Client: The target is a DUF4440 domain-containing protein from an Acidobacteriota bacterium.

Target sequence: MPRILSWRQRSRREYVGKENDRTQAGQGRCETHFSRTGAGCGVNPLSADKRFFNALIASDTQVLGRILTDDFILIDVMSGSEITKPAFLAAIGSGQVKFKAIEPADNRVRLYQTTAIITGRTQMNGRLGDAPFTSNSRYTHVFVSQQNEWRLATAQGTPIAATTG

Starting minibinder: MPSVDEFFRELDELERALRRAARSGDPGPVNRLINHMIFFAIRLLAKHAKKGKRAGRRLLRRAARQARRAQRLQRRRRRRRARRRRRRRRR

Computed backbone of the complex, before any changes:
Amino acid sequence: MPRILSWRQRSRREYVGKENDRTQAGQGRCETHFSRTGAGCGVNPLSADKRFFNALIASDTQVLGRILTDDFILIDVMSGSEITKPAFLAAIGSGQVKFKAIEPADNRVRLYQTTAIITGRTQMNGRLGDAPFTSNSRYTHVFVSQQNEWRLATAQGTPIAATTG
Amino acid sequence: MPSVDEFFRELDELERALRRAARSGDPGPVNRLINHMIFFAIRLLAKHAKKGKRAGRRLLRRAARQARRAQRLQRRRRRRRARRRRRRRRR
């Protein structure tokens, strides 16, 4: 059975432009395929991850609602609890948790067909109520490609010690 | 979904952990506690976002106070390290 989905045998850069948009039968249009998927936001997984962090900083639950899959789950590693999309949006929309800055670093993207796994580090600055915080984490974000957009399906972060400057 | 009593128990444990971290001098536990407090607040807000339940508001205020204490402890430790580095350079 031939692999009609040619994005599986290409570099990670080419995967971004390969989303299922009826070009599966064609050959040799990897460059033009990318341009045809660039109509909206989230053109590649790293760009979608940046949009997610920016929407958190803006407390923009409308943009977050478009980025998150309907069945999105945030896993809290400290308690083991799952936080659903409606629950997460309600918490962000409350204004009681505010992110001022999120600094991602050391990002690695791994592409598996229509799934992208991003790992990295973040330093987050914000406030809980009126109490400022700084938090450092190693994180995993799993994105899926839906309708030519990368949407966040799962997030999990592990707290780490702050690095010295 | 955790009950209100489970949230109170978890916060009690977090407060005890912060007191231990304050004694240890190790900056790692303080960062973990700050992260834990953030996710505790997200879970609490998710459960009690629309309501004026007194228990939920009490829990959030306590969590915020502990996050402030953790942040102050973290800043104190960073200042101690900075002074030690300056002292070493002046010798």

Consultant: All structures and binding outcomes here are computed predictions, not laboratory measurements.

Client: What happens with p.Asn31Met and p.Arg81Leu? Binder Asn31, in helix 2, grazes target Pro159, Ile160 and Ala161, while Arg81, in helix 3, has no lasting contact.

Consultant: This design is predicted to bind much worse than the start, which remains the working design. No reliable pose emerges, and such faint original contacts do not explain why.

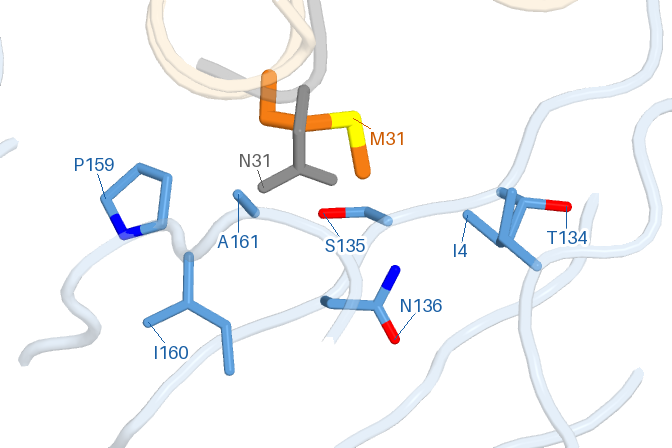
Binder edit p.Asn31Met near target Pro159, Ile160 and Ala161, with the old side chain gray, the new one orange and target residues blue. Only one of the repeated predictions is pictured each time, with dashes for its possible hydrogen bonds; the discussion ignores those that don't recur across predictions.

Client: How about p.His36Lys with p.Ala46Tyr? In binder helix 2, His36 rests against target Met78 and Ala46 against target Ala87.

Consultant: Computed binding goes down, and the binder's placement becomes uncertain. Tyrosine may crowd the target helix, or lysine may suit the greasy methionine less well than a ring does.

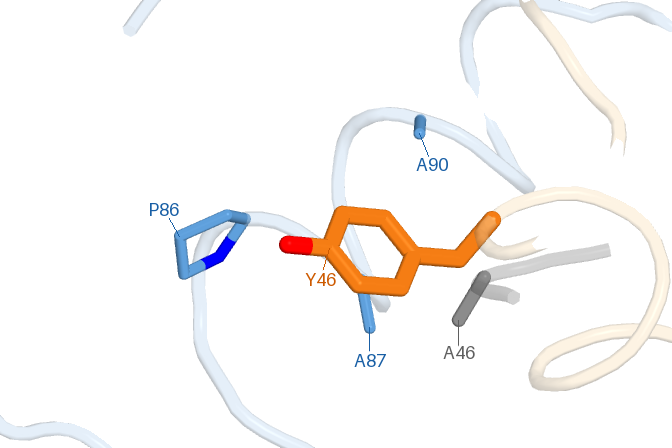
Binder edit p.Ala46Tyr beside target Pro86, Ala87 and Ala90.

Client: And p.Phe39Asn with p.Arg43Leu, also in helix 2? Binder Phe39 lies on target Leu74 and Asp76. Binder Arg43 forms a salt bridge with target Asp76, hydrogen-bonds to Ser79 and touches Ile83.

Consultant: The pair is predicted to bind far worse, with no dependable pose. Removing an aromatic surface and a charge partner together probably undermines this patch, though their shares cannot be separated.

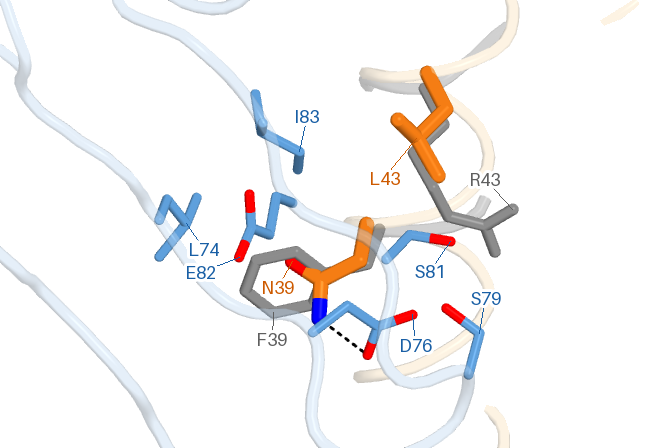
Binder edits p.Phe39Asn and p.Arg43Leu near target Leu74, Asp76, Ser79 and Ile83.

Client: What about p.Ile42Ala alone? This helix 2 residue only brushes target Ile83, Ala91 and Val97.

Consultant: Computed binding falls sharply, and the binder finds no clear position. Isoleucine probably fills a hydrophobic space that alanine leaves empty, so light contacts can still matter.

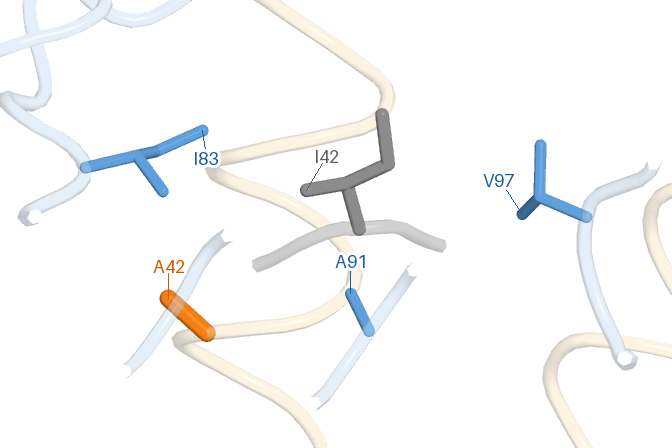
Binder edit p.Ile42Ala, laid onto the earlier pose, with target Ile83, Ala91 and Val97.

Client: What does p.Arg57Met do? Binder Arg57, in helix 3, has no stable hold on the target.

Consultant: It is predicted to bind better and becomes the working design. Met57 meets target Leu128, plausibly a better match for a nonpolar side chain than a charged one. The pose shifts too: binder Arg61 gains a salt bridge to target Asp130, while binder Arg43 loses its bond to target Ser79.

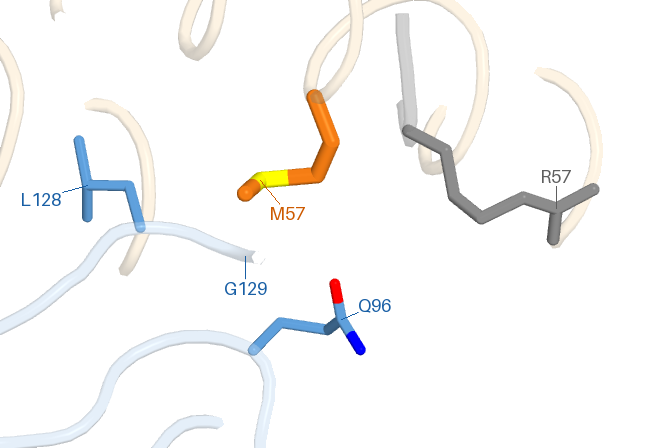
Binder edit p.Arg57Met near target Gln96, Leu128 and Gly129, with the old binder laid onto the new pose.

Client: What of p.Gly28Asp with p.Arg61Lys? Binder Gly28, in helix 2, skims target Ala161. Arg61, in helix 3, has that salt bridge and touches target Leu128, Gly129 and Ala131.

Consultant: Computed binding goes down. Asp28 still only skims target Ala161, but Lys61 keeps none of arginine's contacts, and binder Met57 leaves target Leu128. Lysine may lack the reach despite its matching charge, although Asp28 could contribute.

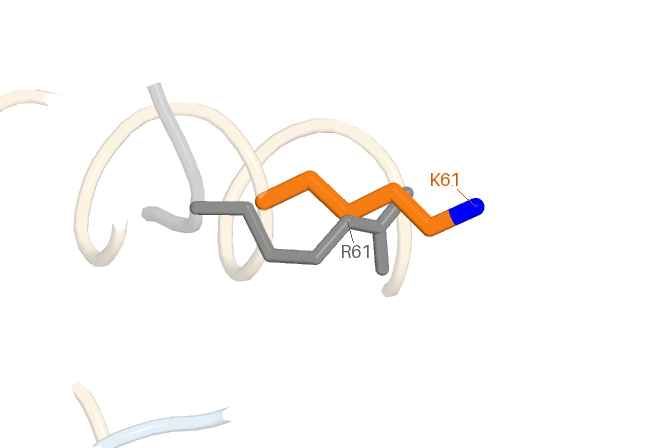
Binder edit p.Arg61Lys, with the old binder laid onto the new pose and no target residue close enough to draw.

Client: How do p.Ile38Val and p.Arg43Ser fare? In the working design, binder Ile38, in helix 2, contacts target Phe133, and Arg43 contacts target Ile83.

Consultant: They are predicted to bind much worse, without a trustworthy pose. Valine trims little, whereas serine gives up both length and charge near target Asp76. That makes Ser43 the likelier cause, though it is not isolated.

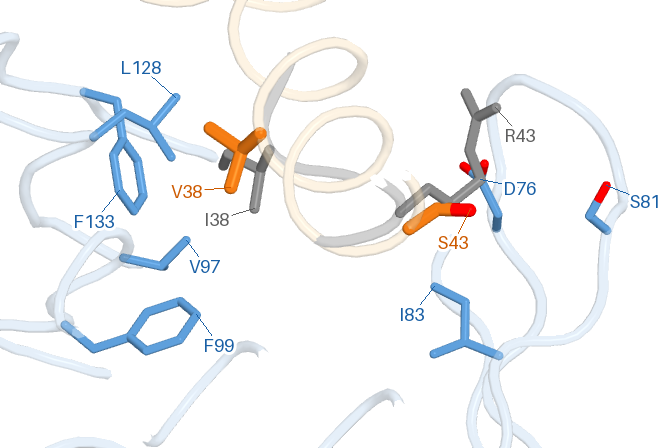
Binder edits p.Ile38Val and p.Arg43Ser with target Asp76, Ile83 and Phe133.

Client: And p.His36Asn by itself, where the binder's histidine leans on target Met78?

Consultant: Computed binding drops steeply, and no convincing pose remains. Smaller, polar asparagine probably cannot replace the flat ring against methionine.

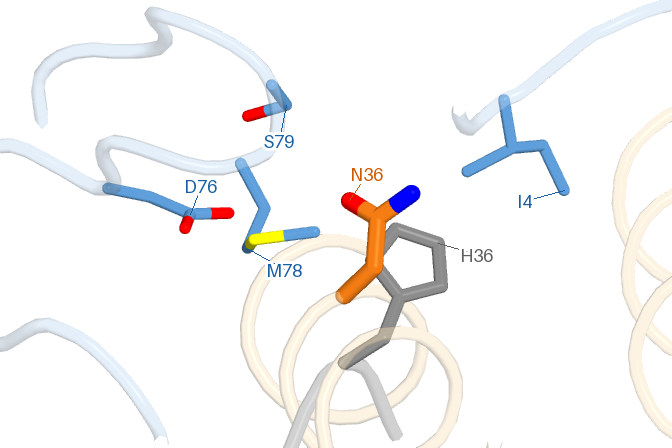
Binder edit p.His36Asn near target Asp76, Met78 and Ser79.

Client: Suppose p.Asn31Gln accompanies p.His36Asn. Binder Asn31 now touches target Ile160 and Ala161, with His36 on target Met78.

Consultant: This too is predicted to bind far worse than the working design, and its pose is unresolved. The histidine edit could account for that alone, and glutamine offers no rescue.

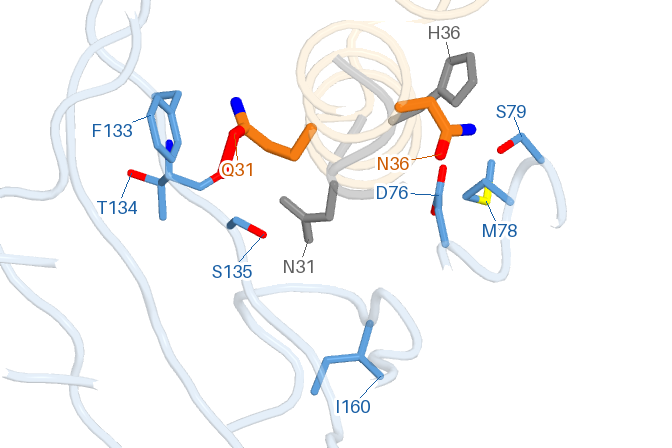
Binder edits p.Asn31Gln and p.His36Asn with target Met78, Ser135 and Ile160.

Client: What about p.Asn35Phe with p.Ala67Leu? Binder Asn35, in helix 2, hydrogen-bonds to target Ser135 and Ser137 and touches Pro159. Binder Ala67, in helix 3, makes no regular contact.

Consultant: Computed binding goes up greatly, making this the working design. The pose shifts, with Phe35 spread over target Ser137, Gly157, Thr158 and Pro159, and Leu67 against target Leu128 and Phe133. Glycine likely leaves room for a ring on the strand, while leucine reaches hydrophobic surface that alanine cannot. Together they apparently outweigh the lost hydrogen bonds.

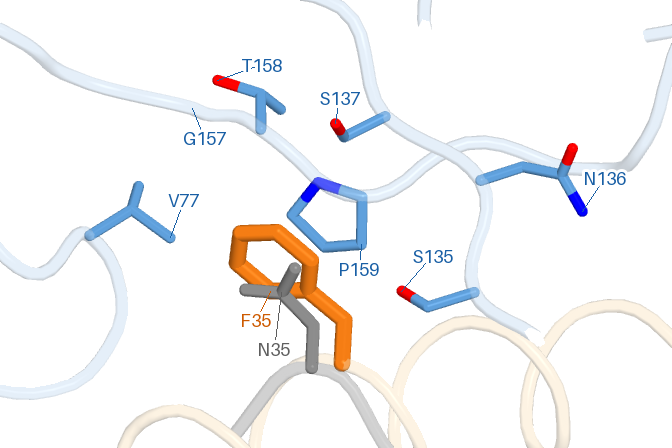
Binder edit p.Asn35Phe over target Ser137, Gly157, Thr158 and Pro159.

Client: And p.Lys53Glu with p.Leu60Phe, in helix 3? Binder Lys53 stays clear of the target, while Leu60 touches target Gln96 and Leu128.

Consultant: Computed binding hardly changes, so neither is kept. Glu53 stays clear too. Phe60 adds target Gly129, but binder Ala64 loses target Leu128, so the ring may merely redistribute contact.

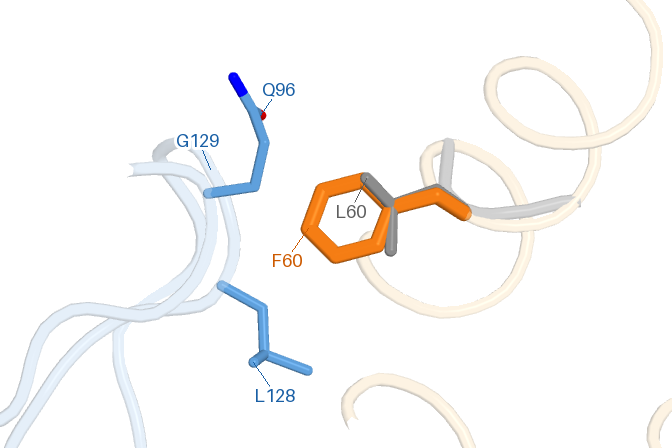
Binder edit p.Leu60Phe beside target Gln96, Leu128 and Gly129.

Client: What does p.Ala64Val do to that helix 3 contact with target Leu128?

Consultant: It is predicted to bind about the same and is not kept. Val64 still touches target Leu128, and binder Arg68 gains a salt bridge with target Asp130. Either small nonpolar side chain seems adequate.

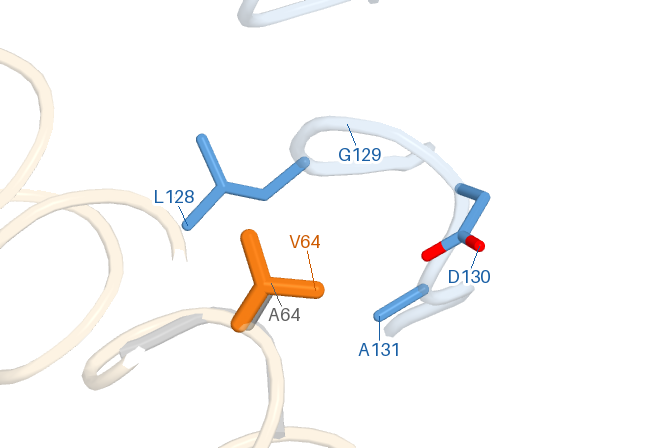
Binder edit p.Ala64Val near target Leu128, Asp130 and Ala131.

Client: How about p.Ile38Val with p.Leu44Val, in helix 2? Binder Ile38 sits on target Phe133, and Leu44 has no consistent target partner.

Consultant: The pair is predicted to bind better and joins the working design. Val38 keeps target Phe133, and Val44 stays off the interface. Binder Ile34 gains target Ser135 and binder Leu45 gains target Val97, while binder Leu60 loses its contacts. The helix may settle differently, but the contacts give no clear explanation.

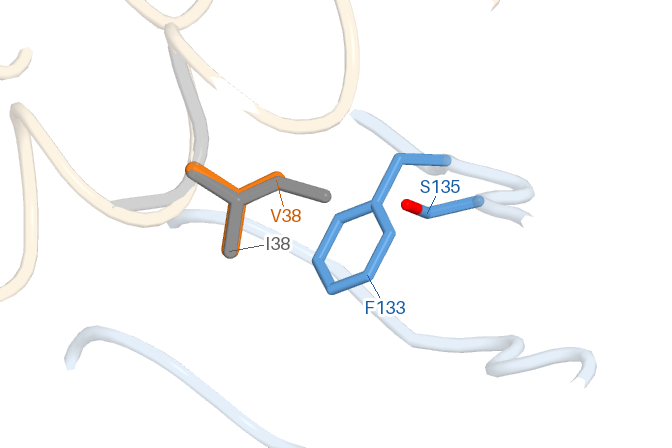
Binder edit p.Ile38Val with target Phe133 and Ser135.

Client: What happens with p.Ala46Leu and p.Ala64Asn? These binder alanines touch target Ala87 and Leu128, respectively.

Consultant: Computed binding goes down a long way despite new contacts. Leu46 adds target Ile83, and Asn64 hydrogen-bonds to the target's Leu128 backbone and touches Ala131. Elsewhere, binder Leu14 loses target Met78 and binder His36 loses target Pro159. Bulk at 46 may wedge the helix away, as suspected for tyrosine, or polar Asn64 may suit its hydrophobic neighbor poorly.

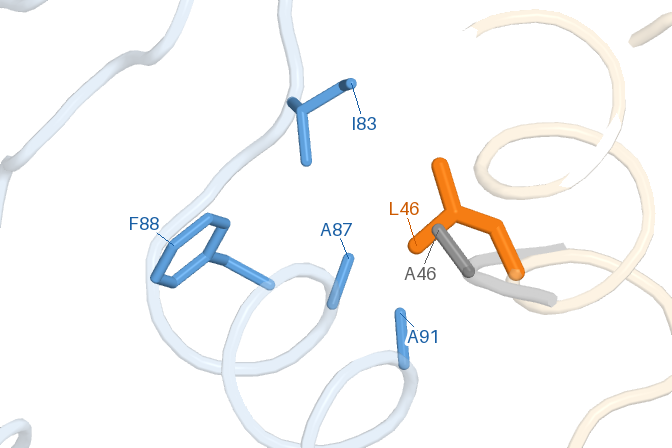
Binder edit p.Ala46Leu beside target Ile83, Ala87 and Ala91.

Client: And p.Asn31Gln with p.Arg43Lys? Binder Asn31 touches target Ala161. Arg43 again has its salt bridge to target Asp76 and hydrogen bond to Ser79, and touches Ile83.

Consultant: Computed binding stays level, and the working design stands. Gln31 adds a hydrogen bond to the target's Ala162 backbone without evident benefit. Lys43 preserves arginine's contacts, suggesting that a long, positive side chain is what counts here.

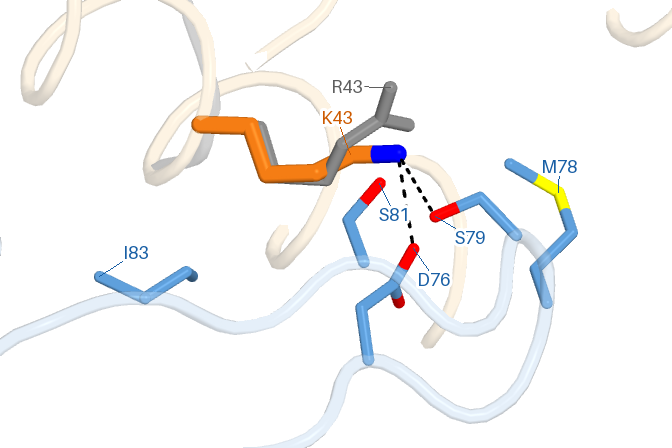
Binder edit p.Arg43Lys with target Asp76, Ser79 and Ile83.

Client: What about p.Phe35Asn with p.Ala41Thr, in helix 2? Binder Phe35 covers target Ser137, Gly157 and Pro159, and Ala41 touches target Leu128.

Consultant: That design is predicted to bind much worse. Asn35 recovers its hydrogen bonds to target Ser135 and Ser137 but gives up Gly157, while Thr41 keeps target Leu128. This fits a preference for the ring at 35, although threonine may share the responsibility.

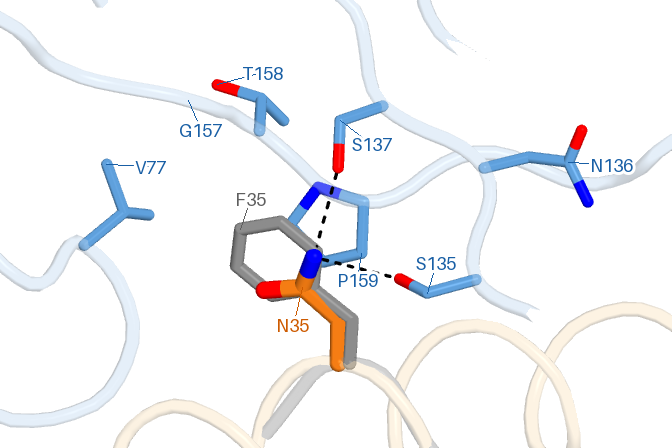
Binder edit p.Phe35Asn near target Ser135, Ser137, Gly157 and Pro159.

Client: How do p.Ala63Ile and p.Leu67Phe fare in helix 3? Binder Ala63 grazes target Leu128, and Leu67 lies against target Leu128 and Phe133.

Consultant: Computed binding is much the same, so they are set aside. Ile63 presses on target Leu128 and Phe67 adds target Ala131, but binder Ala64 loses target Leu128. This patch may already be well covered.

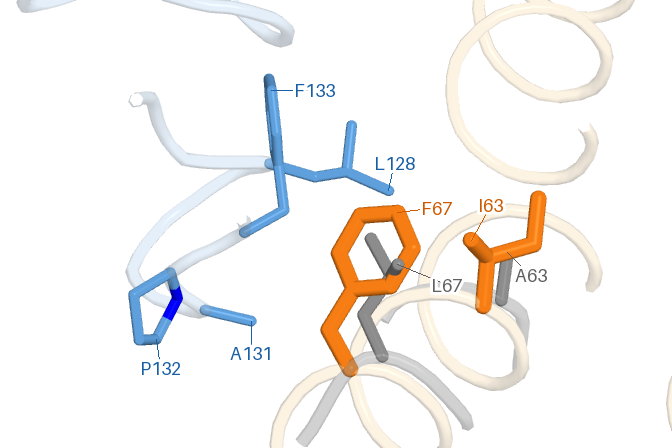
Binder edits p.Ala63Ile and p.Leu67Phe with target Leu128, Ala131 and Phe133.

Client: And p.Ile34Val with p.Arg43Lys, in helix 2? Binder Ile34 touches target Ser135, and Arg43 engages target Asp76, Ser79 and Ile83.

Consultant: The pair is predicted to bind about equally well and is not carried forward. Val34 still reaches target Ser135, and Lys43 retains the salt bridge and hydrogen bond. Both edits seem to conserve the chemistry these positions need.

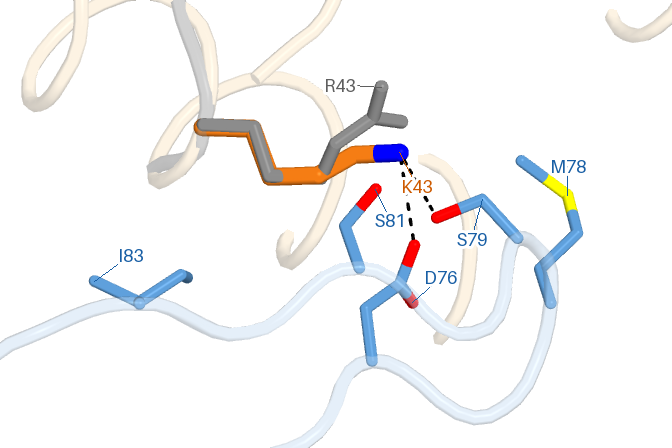
Binder edit p.Arg43Lys beside target Asp76, Ser79 and Ile83.

Client: Which design is best overall?

Consultant: The working design with p.Asn35Phe, p.Ile38Val, p.Leu44Val, p.Arg57Met and p.Ala67Leu. It is predicted to bind far better than the start, with a confidently modelled interface, although binder Met57 no longer makes steady target contact.

Final sequence: MPSVDEFFRELDELERALRRAARSGDPGPVNRLIFHMVFFAIRVLAKHAKKGKRAGMRLLRRAARQLRRAQRLQRRRRRRRARRRRRRRRR

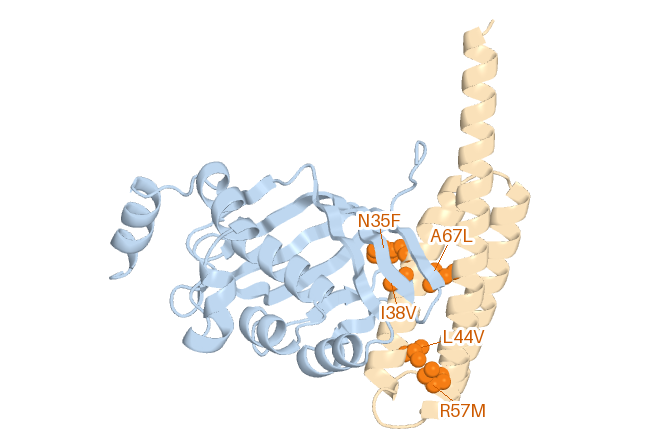
The whole final complex, with the target pale blue, the binder pale orange and side chains that differ from the start as orange spheres.

Client: So what does this target want from a binder?

Consultant: The predictions favor a largely hydrophobic face on binder helix 2. That means an aromatic ring at 35 over target Gly157 and Pro159, histidine at 36 against target Met78, valine at 38 on target Phe133, phenylalanine at 39 on target Leu74, and isoleucine at 42. Binder position 43 suits arginine or lysine, paired with target Asp76. On helix 3, they favor a small nonpolar residue at 64 and leucine or phenylalanine at 67, around target Leu128 and Phe133, along with methionine at 57 and arginine at 61.

They argue against asparagine at binder position 36 and alanine at 42, each unfavorable alone. Less certainly, because those edits come in pairs, they discourage asparagine at 35, 39 or 64, an uncharged residue at 43 and bulk at 46. Added hydrogen bonds or extra bulk around target Leu128 do not reliably raise computed binding.